Minibinder variants against [ribosomal protein bS18]-alanine N-acetyltransferase

The target is [ribosomal protein bS18]-alanine N-acetyltransferase from Gammaproteobacteria.

Target sequence: MEHADIDTVLEIEGAAYQFPWSRQIFSDCLMAGYLSSVLDTGSRIIGYSILSTAAAEAHILNLCIEPDCQRQGYGQQMLDHLLEYADAVGVERMFLEVRPSNDAAIQLYENAGFVQLGIRKSYYRAAEGREDALVLVLENVSGAADLE

Starting binder sequence: GPRFVYFDLPSSREGQVFRSMFLVPSARAARRLIRQLRRLYRRREAAGDGPPIEEIRFRMVRLEDALQ

The predicted pose of the binder on its target:
Amino acid sequence: MEHADIDTVLEIEGAAYQFPWSRQIFSDCLMAGYLSSVLDTGSRIIGYSILSTAAAEAHILNLCIEPDCQRQGYGQQMLDHLLEYADAVGVERMFLEVRPSNDAAIQLYENAGFVQLGIRKSYYRAAEGREDALVLVLENVSGAADLE
Amino acid sequence: GPRFVYFDLPSSREGQVFRSMFLVPSARAARRLIRQLRRLYRRREAAGDGPPIEEIRFRMVRLEDALQ
Repeated sequence: MEHADIDTVLEIEGAAYQFPWSRQIFSDCLMAGYLSSVLDTGSRIIGYSILSTAAAEAHILNLCIEPDCQRQGYGQQMLDHLLEYADAVGVERMFLEVRPSNDAAIQLYENAGFVQLGIRKSYYRAAEGREDALVLVLENVSGAADLE
Repeated sequence: GPRFVYFDLPSSREGQVFRSMFLVPSARAARRLIRQLRRLYRRREAAGDGPPIEEIRFRMVRLEDALQ
């Protein structure tokens, strides 16, 4: 992901989420030194991710596939990309937060070996009040990166 | 000085590419990271489970040159 991609990323983010990240949040991620990736088909960007790494730990801050391209294996391809990078830089554990209502994302992460570590109460905005976040962890990144 | 490191990784689907970028504090840090990534993808190629190493592109750009 380059700064020039942010407008396209914002369009996907706005189409995919009820409470999308701002331009400033994406810009701050690029400047924070997080791994910022797009999946490019040669004609357009169809997905993106933001991965923070610190020491032996990583956090998936955002992983999004354009709504029209979902359920076609692109989410798995993006996740594999992040696991391969994390393994390369010595990450041992990977964390994320996910809405309990996001069944597709939960299934993606559980199939990759993520397990629920806990709950952050009232973490997300919602149309009525707030929604909790499930905290998921993958305890062995190098084992997951070698999935064959 | 700070460097953007870009790498383009072919996906398993023809014509698709992961275009990735991160900011590192120095050219030395960028060269170290590029070497680490090359070692990973050489191991994957050798195992028959990654793209050819010659199809993976790495670039390093100074922070000030990338923001023009």

All structures and effects described here are computed predictions, not measurements.

Phe22Pro, in the binder's second strand, is predicted to be harmful compared with the starting design, which remains the reference (the best design so far). Phe22 rests against the target's Leu35 and Tyr85, whereas the proline variant cannot be placed reliably on the target. Proline lacks a backbone NH and fits poorly in a strand, so it may distort this stretch of the binder.

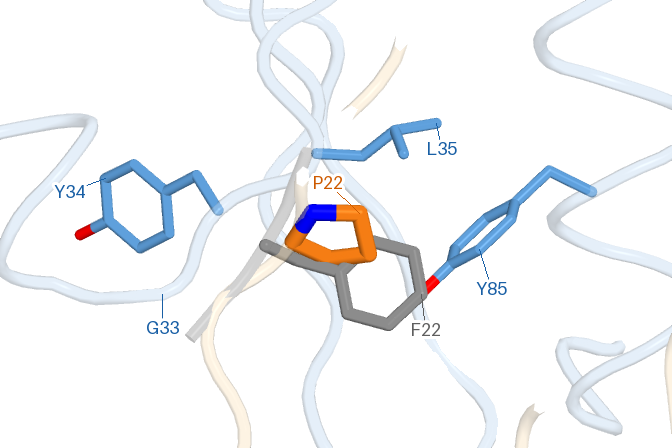
Phe22Pro, with the old side chain in gray, the new one in orange, and target residues including Leu35 and Tyr85 in blue. The close-ups each come from a single predicted structure, whose polar contacts are dashed; the text follows the consensus of the predictions, so the two can differ.

Phe4Gln + Arg19Phe is also predicted to be harmful and is dropped. Phe4, in the first strand, only grazes the target's His3, Leu30 and Met31. Arg19, in the second, forms salt bridges with the target's Glu2, Asp5 and Asp40, lies against Val38, and makes backbone hydrogen bonds to Met1 and Val38. The variant has no dependable binding position. Taking a positive charge out of an acidic cluster is the likelier cause, though the two edits are not separated here.

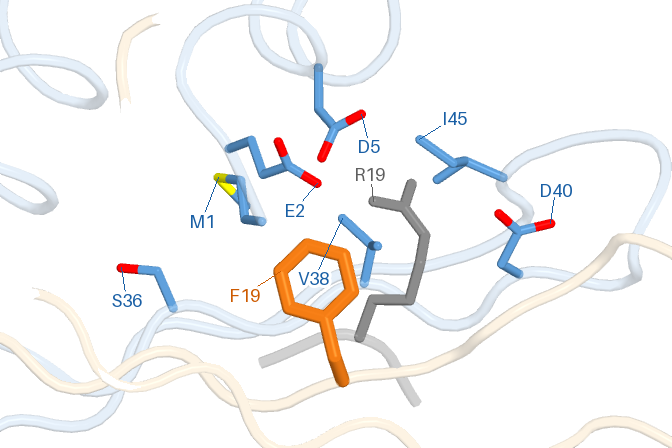
Arg19Phe overlaid on the reference pose, near target residues Glu2, Asp5, Val38 and Asp40.

Phe7Ile + Arg13Val is predicted to be harmless, but with no gain the reference stays. Phe7, in the first strand, touches the target's Leu35 and His81, while isoleucine finds no lasting contact. Loop residue Arg13 hydrogen bonds to the target's Tyr74 and Gln72 backbone and leans on Tyr74 and Gln77, while valine only brushes Gln77. Binder Ser12 also loses its bond to target Gln77, and binder Leu23 its contact with target Met31. These interactions appear dispensable here.

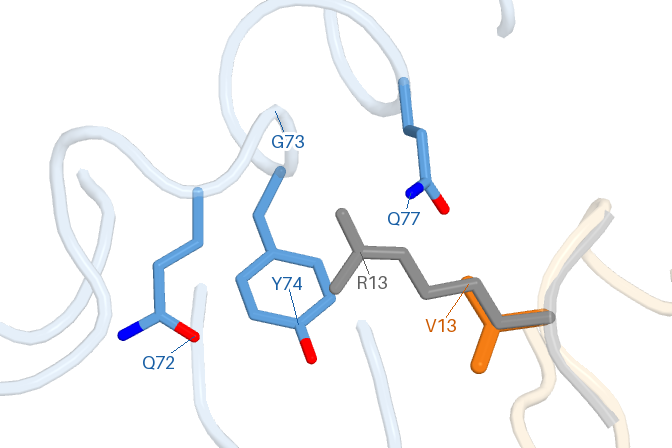
Arg13Val beside target residues Gln72, Tyr74 and Gln77.

Met21Ser, in the second strand, is predicted to be helpful, and this variant becomes the reference. Methionine lies against the target's Leu30. Serine gives that up, keeps the backbone pairing with target Ser36, and adds a hydrogen bond to the backbone of target Met1. Elsewhere, binder Phe4 settles on target Leu30, binder Arg59 forms a salt bridge with target Glu2, and binder Leu67 meets target His3. A small polar side chain may let the target's N-terminus sit more snugly against the binder.

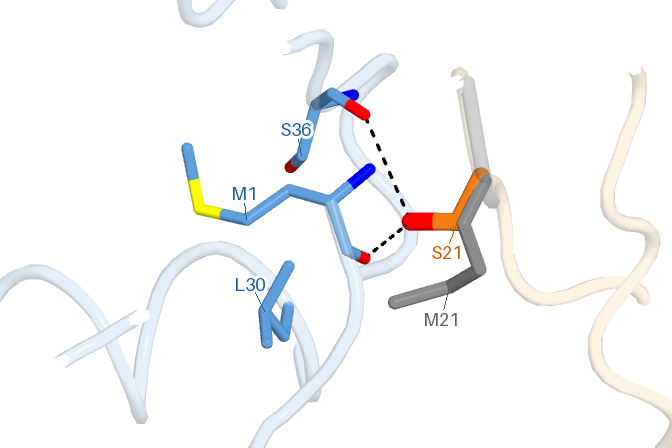
Met21Ser with target residues Met1, Leu30 and Ser36.

Arg19Ile is predicted to be very harmful and is not kept. Arginine bridges the target's Glu2, Asp5 and Asp40, and with isoleucine the binder no longer takes up a well-defined position. This single edit isolates the importance of Arg19. Isoleucine suits a strand and could in principle make the same backbone bonds, so the missing feature is probably the long, positively charged side chain.

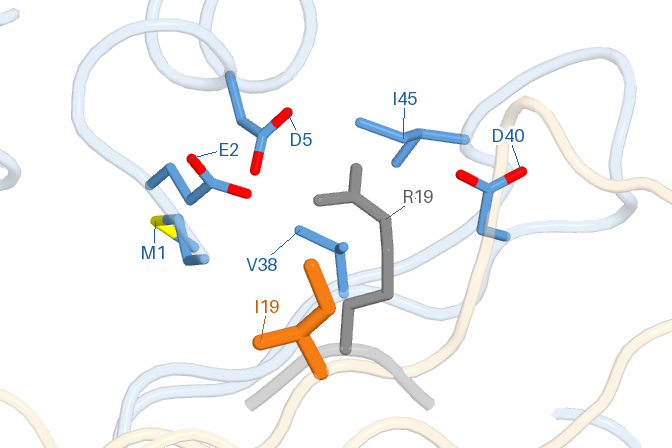
Arg19Ile superimposed on the reference pose, among target residues Glu2, Asp5, Val38 and Asp40.

For Arg19Ala + Arg59Leu, the predicted effect is again very harmful, and the reference stands. The pair removes the salt bridges of Arg19 along with the one from Arg59, in the third strand, to the target's Glu2. No trustworthy arrangement of the complex emerges. Small, branched and aromatic replacements for Arg19 all occur in poorer variants, which points to lost charge more than crowding. The share due to Arg59Leu is unknown.

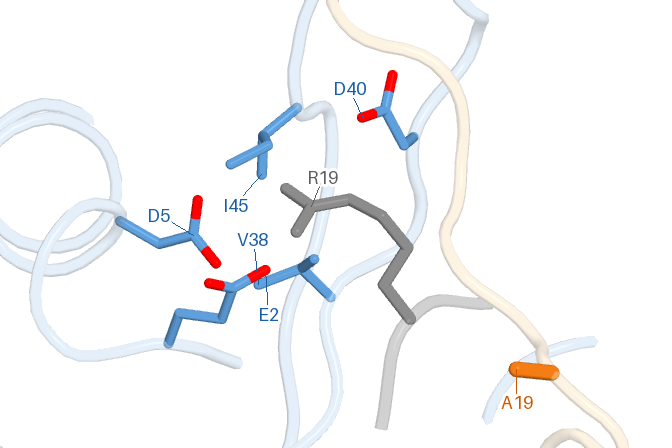
Arg19Ala overlaid on the reference pose, with target residues Glu2, Asp5, Val38 and Asp40.

Arg19Ile + Arg44Tyr is likewise predicted to be very harmful and is discarded. Arg44, in the first helix, lies along the target's Glu84 and forms a salt bridge with it, so this variant removes positive charge from two acidic sites. Its placement is too uncertain to assign new contacts. Since Arg19Ile does severe damage alone, the result says little about tyrosine at position 44.

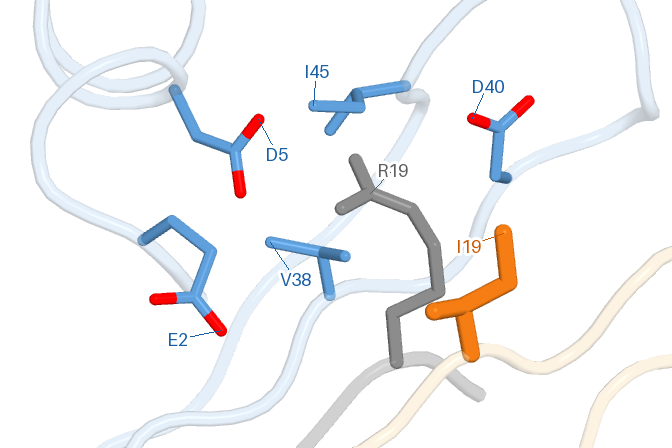
Arg19Ile near target residues Glu2, Asp5, Val38 and Asp40.

Leu23Phe, in the second strand, is predicted to be harmless and leaves the reference unchanged. Both side chains rest on the target's Met31, although binder Ser20 stops packing against target Ser37. The flexible methionine seems to accept either hydrophobic partner, with no reward for the larger ring.

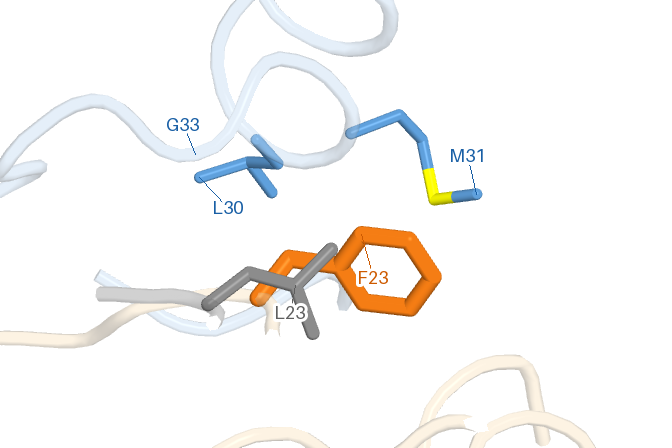
Leu23Phe beside target residues Leu30, Met31 and Gly33.

Leu63Ile, in the second helix, is predicted to make little difference and is not carried forward. Isoleucine contacts the target's Met31 as leucine does, which is unsurprising for two hydrophobic side chains of the same size.

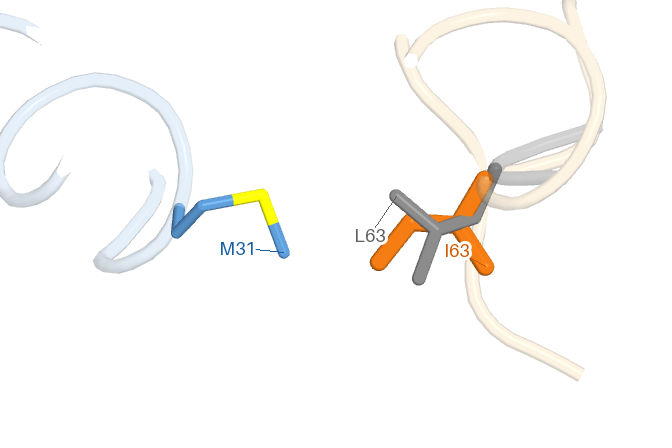
Leu63Ile next to target residue Met31.

Leu40Tyr, in the first helix, is predicted to be very helpful and gives the new reference. Leucine touches only the target's Ala88. Tyrosine spreads across Glu84, Asp87 and Ala88 on the same target helix and hydrogen bonds to Asp87. The neighboring binder residue Tyr41 also gains packing and a hydrogen bond with target Glu84. Tyrosine probably suits this partly acidic surface because its ring covers more of the helix while its hydroxyl can donate a bond to a carboxylate.

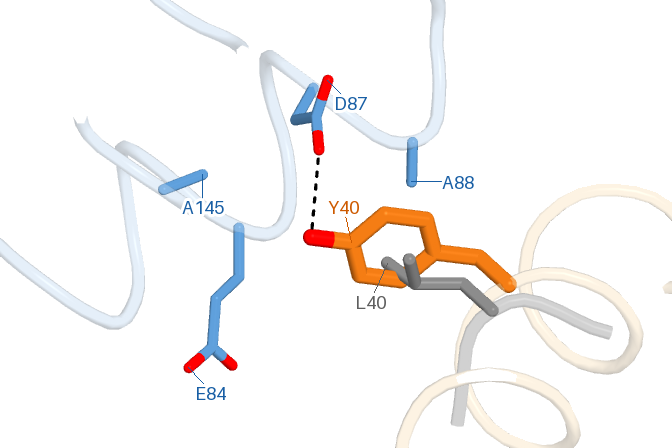
Leu40Tyr with target residues Glu84, Asp87 and Ala88.

Phe22Val + Asp49Lys is predicted to be helpful, and both edits enter the reference. Valine keeps phenylalanine's contacts with the target's Leu35 and Tyr85 and, unlike proline, favors a strand. Binder Leu33 now reaches target Tyr85 too. In a binder loop, Asp49 has no stable partner, whereas lysine hydrogen bonds to the backbone of target Asp146. The charge reversal may suit the target's acidic C-terminal end, but neither edit can be credited alone.

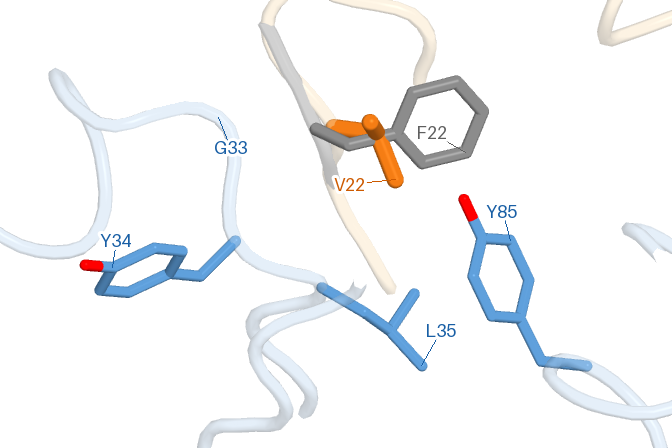
Phe22Val near target residues Leu35 and Tyr85.

The pair Ser12Gln + Phe18Val is predicted to be harmless, without displacing the reference. Glutamine loses the hydrogen bond from loop residue Ser12 to the target's Gln77. Phe18, in the second strand, touches the target's Leu39, Gln77, Met78 and His81, and valine retains only the latter two. Binder Phe7 picks up target His81, while binder Arg13, Ser20 and Leu33 lose packing against target Gln77, Ser37 and Tyr85, respectively. The contacts do not explain why these losses cost so little.

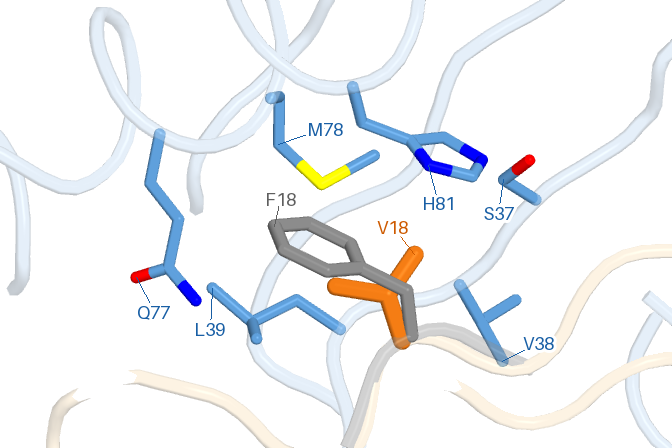
Phe18Val among target residues Leu39, Gln77, Met78 and His81.

Gln16Arg, in the loop before the second strand, is predicted to be neutral and is not adopted. Like glutamine, arginine lies against the target's Thr41 and Tyr74 and hydrogen bonds to Tyr74. Binder Arg13 loses its packing with target Gln77. The added charge finds no salt bridge, which may be why it brings no benefit.

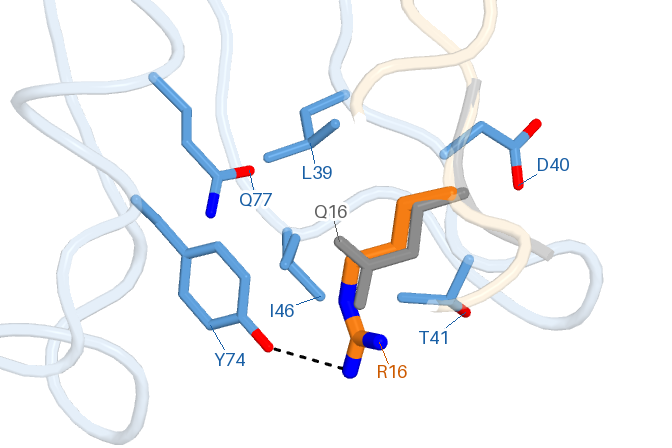
Gln16Arg beside target residues Thr41, Tyr74 and Gln77.

Arg44Asn is predicted to be harmless, and the reference keeps its arginine. In the reference, Arg44 rests on the target's Glu84, forms salt bridges with Glu84 and Glu148, and bonds to the backbone of Ala145. The shorter asparagine scarcely reaches target Glu84, and binder Tyr41 loses its hydrogen bond to that residue. The contacts alone would suggest a penalty, so these salt bridges seem to matter much less than those of Arg19.

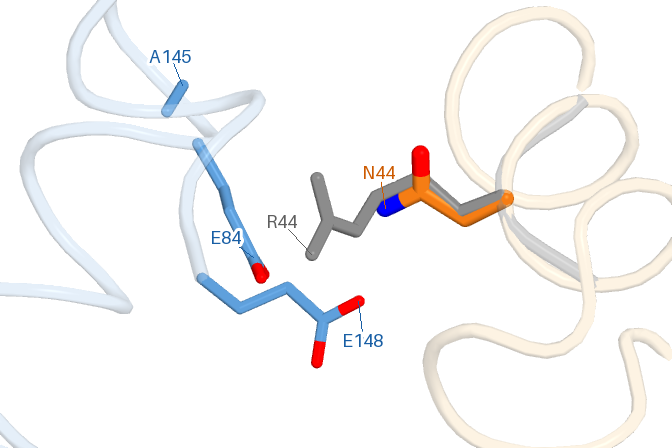
Arg44Asn with target residues Glu84, Ala145 and Glu148.

With Gln16Ile the prediction is essentially unchanged, as is the reference. Isoleucine cannot hydrogen bond to the target's Tyr74, but it keeps the packing with Thr41 and Tyr74 and adds Leu39. The bond to target Gln77 passes from binder Ser12 to Ser11. Either the extra nonpolar contact offsets the lost bond, or that bond contributes little.

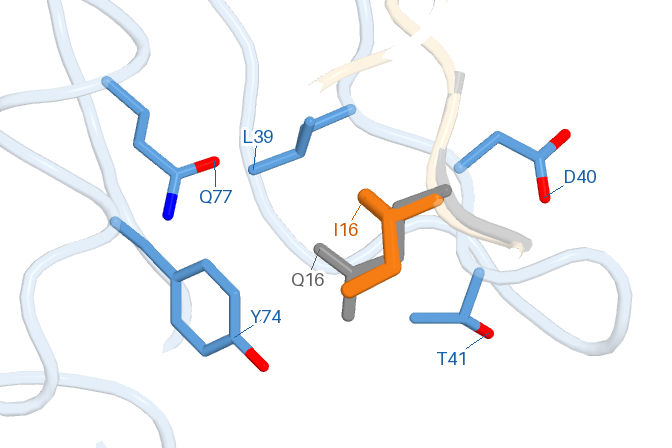
Gln16Ile near target residues Leu39, Thr41 and Tyr74.

Leu63Ala is predicted to be harmless and is not retained. Alanine is too short to maintain leucine's contact with the target's Met31, but binder Phe4 now packs against that methionine and may compensate. Together with Leu63Ile, this suggests that position 63 is permissive.

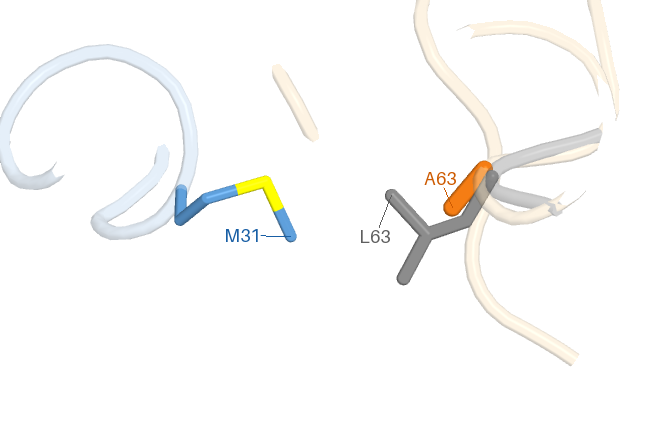
Leu63Ala next to target residue Met31.

Gln16Pro + Gln36Ile is also predicted to be harmless, so the reference holds. Proline contacts the target's Leu39, Thr41 and Tyr74, without glutamine's hydrogen bond. In the first helix, Gln36 skims the target's Ala88 and Val89, and isoleucine skims only Ala88. Binder Arg13 loses its bonds to target Gln72 and Tyr74, and binder Ser11 again replaces Ser12 as the partner of target Gln77. This loop appears to accommodate proline more easily than the strand does at position 22.

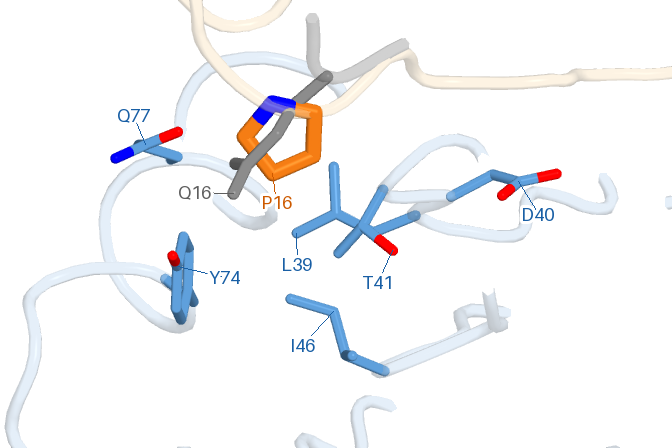
Gln16Pro beside target residues Leu39, Thr41 and Tyr74.

Leu67Ile, in the second helix, has almost no predicted effect and is left out. Leucine sits against the target's His3, whereas isoleucine makes only glancing contact. Close packing at this end of the binder seems to add little.

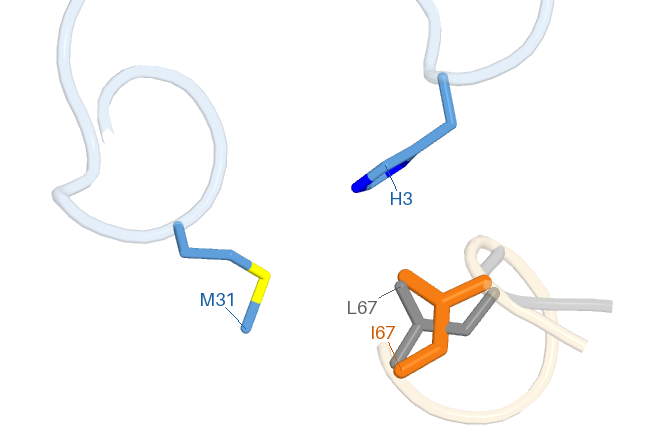
Leu67Ile with target residues His3 and Met31.

Leu33Gln, in the first helix, is predicted to be harmless but does not replace the reference. Leucine's packing against the target's Tyr85 gives way to a hydrogen bond with the same residue. Binder Gln36 also gains a bond to the backbone of target Ala88 and a contact with target Val89. Tyrosine offers both a ring and a hydroxyl, which may explain why nonpolar and polar partners fare about equally.

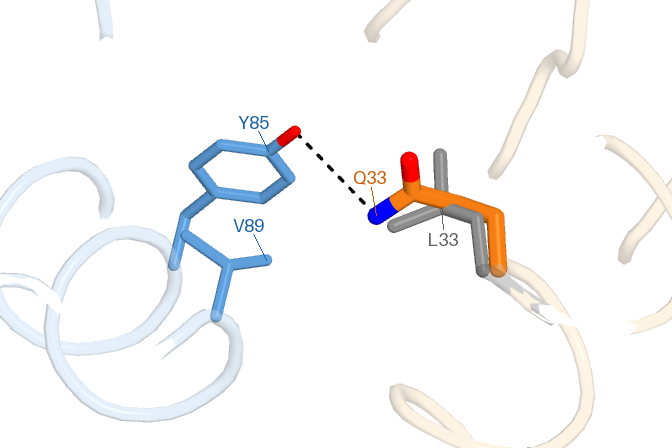
Leu33Gln near target residues Tyr85 and Val89.

The best design overall carries Met21Ser + Phe22Val + Leu40Tyr + Asp49Lys. It is predicted to be far better than the start, and its interface is modelled with confidence.

Final binder sequence: GPRFVYFDLPSSREGQVFRSSVLVPSARAARRLIRQLRRYYRRREAAGKGPPIEEIRFRMVRLEDALQ

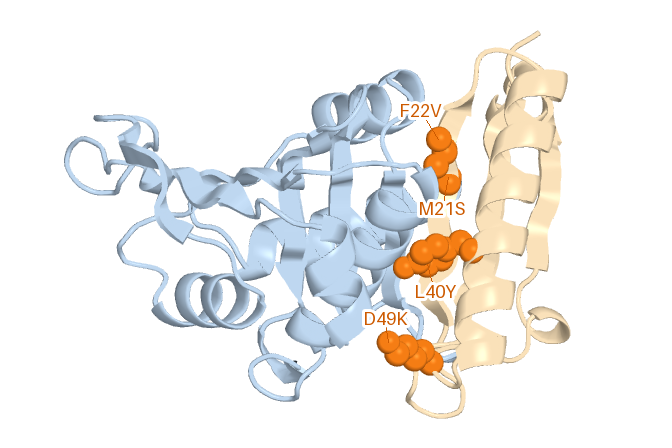
The whole final complex, with the target in pale blue, the binder in pale orange, and side chains that differ from the start as orange spheres.

The predictions favor a binder whose second strand pairs, backbone to backbone, with the target's Ser36, Val38 and Asp40. The clearest side-chain requirement is arginine at binder position 19, facing the target's Glu2, Asp5 and Asp40. Position 21 does better with a small polar serine that can bond to the backbone of target Met1. On the first helix, position 40 strongly favors tyrosine over leucine, covering the target's Glu84, Asp87 and Ala88. A hydrophobic, strand-forming valine at position 22 and a lysine at position 49, near the target's acidic C-terminal end, are favored as a pair.

Binder positions 16, 23, 33, 44, 63 and 67 tolerate the replacements tried, as do 7, 12, 13, 18 and 36 in paired edits, so a residue with many contacts is not necessarily essential. Whether those changes would be tolerated all at once is untested. The predictions argue against uncharged replacements for Arg19 and against proline at position 22 of the pairing strand.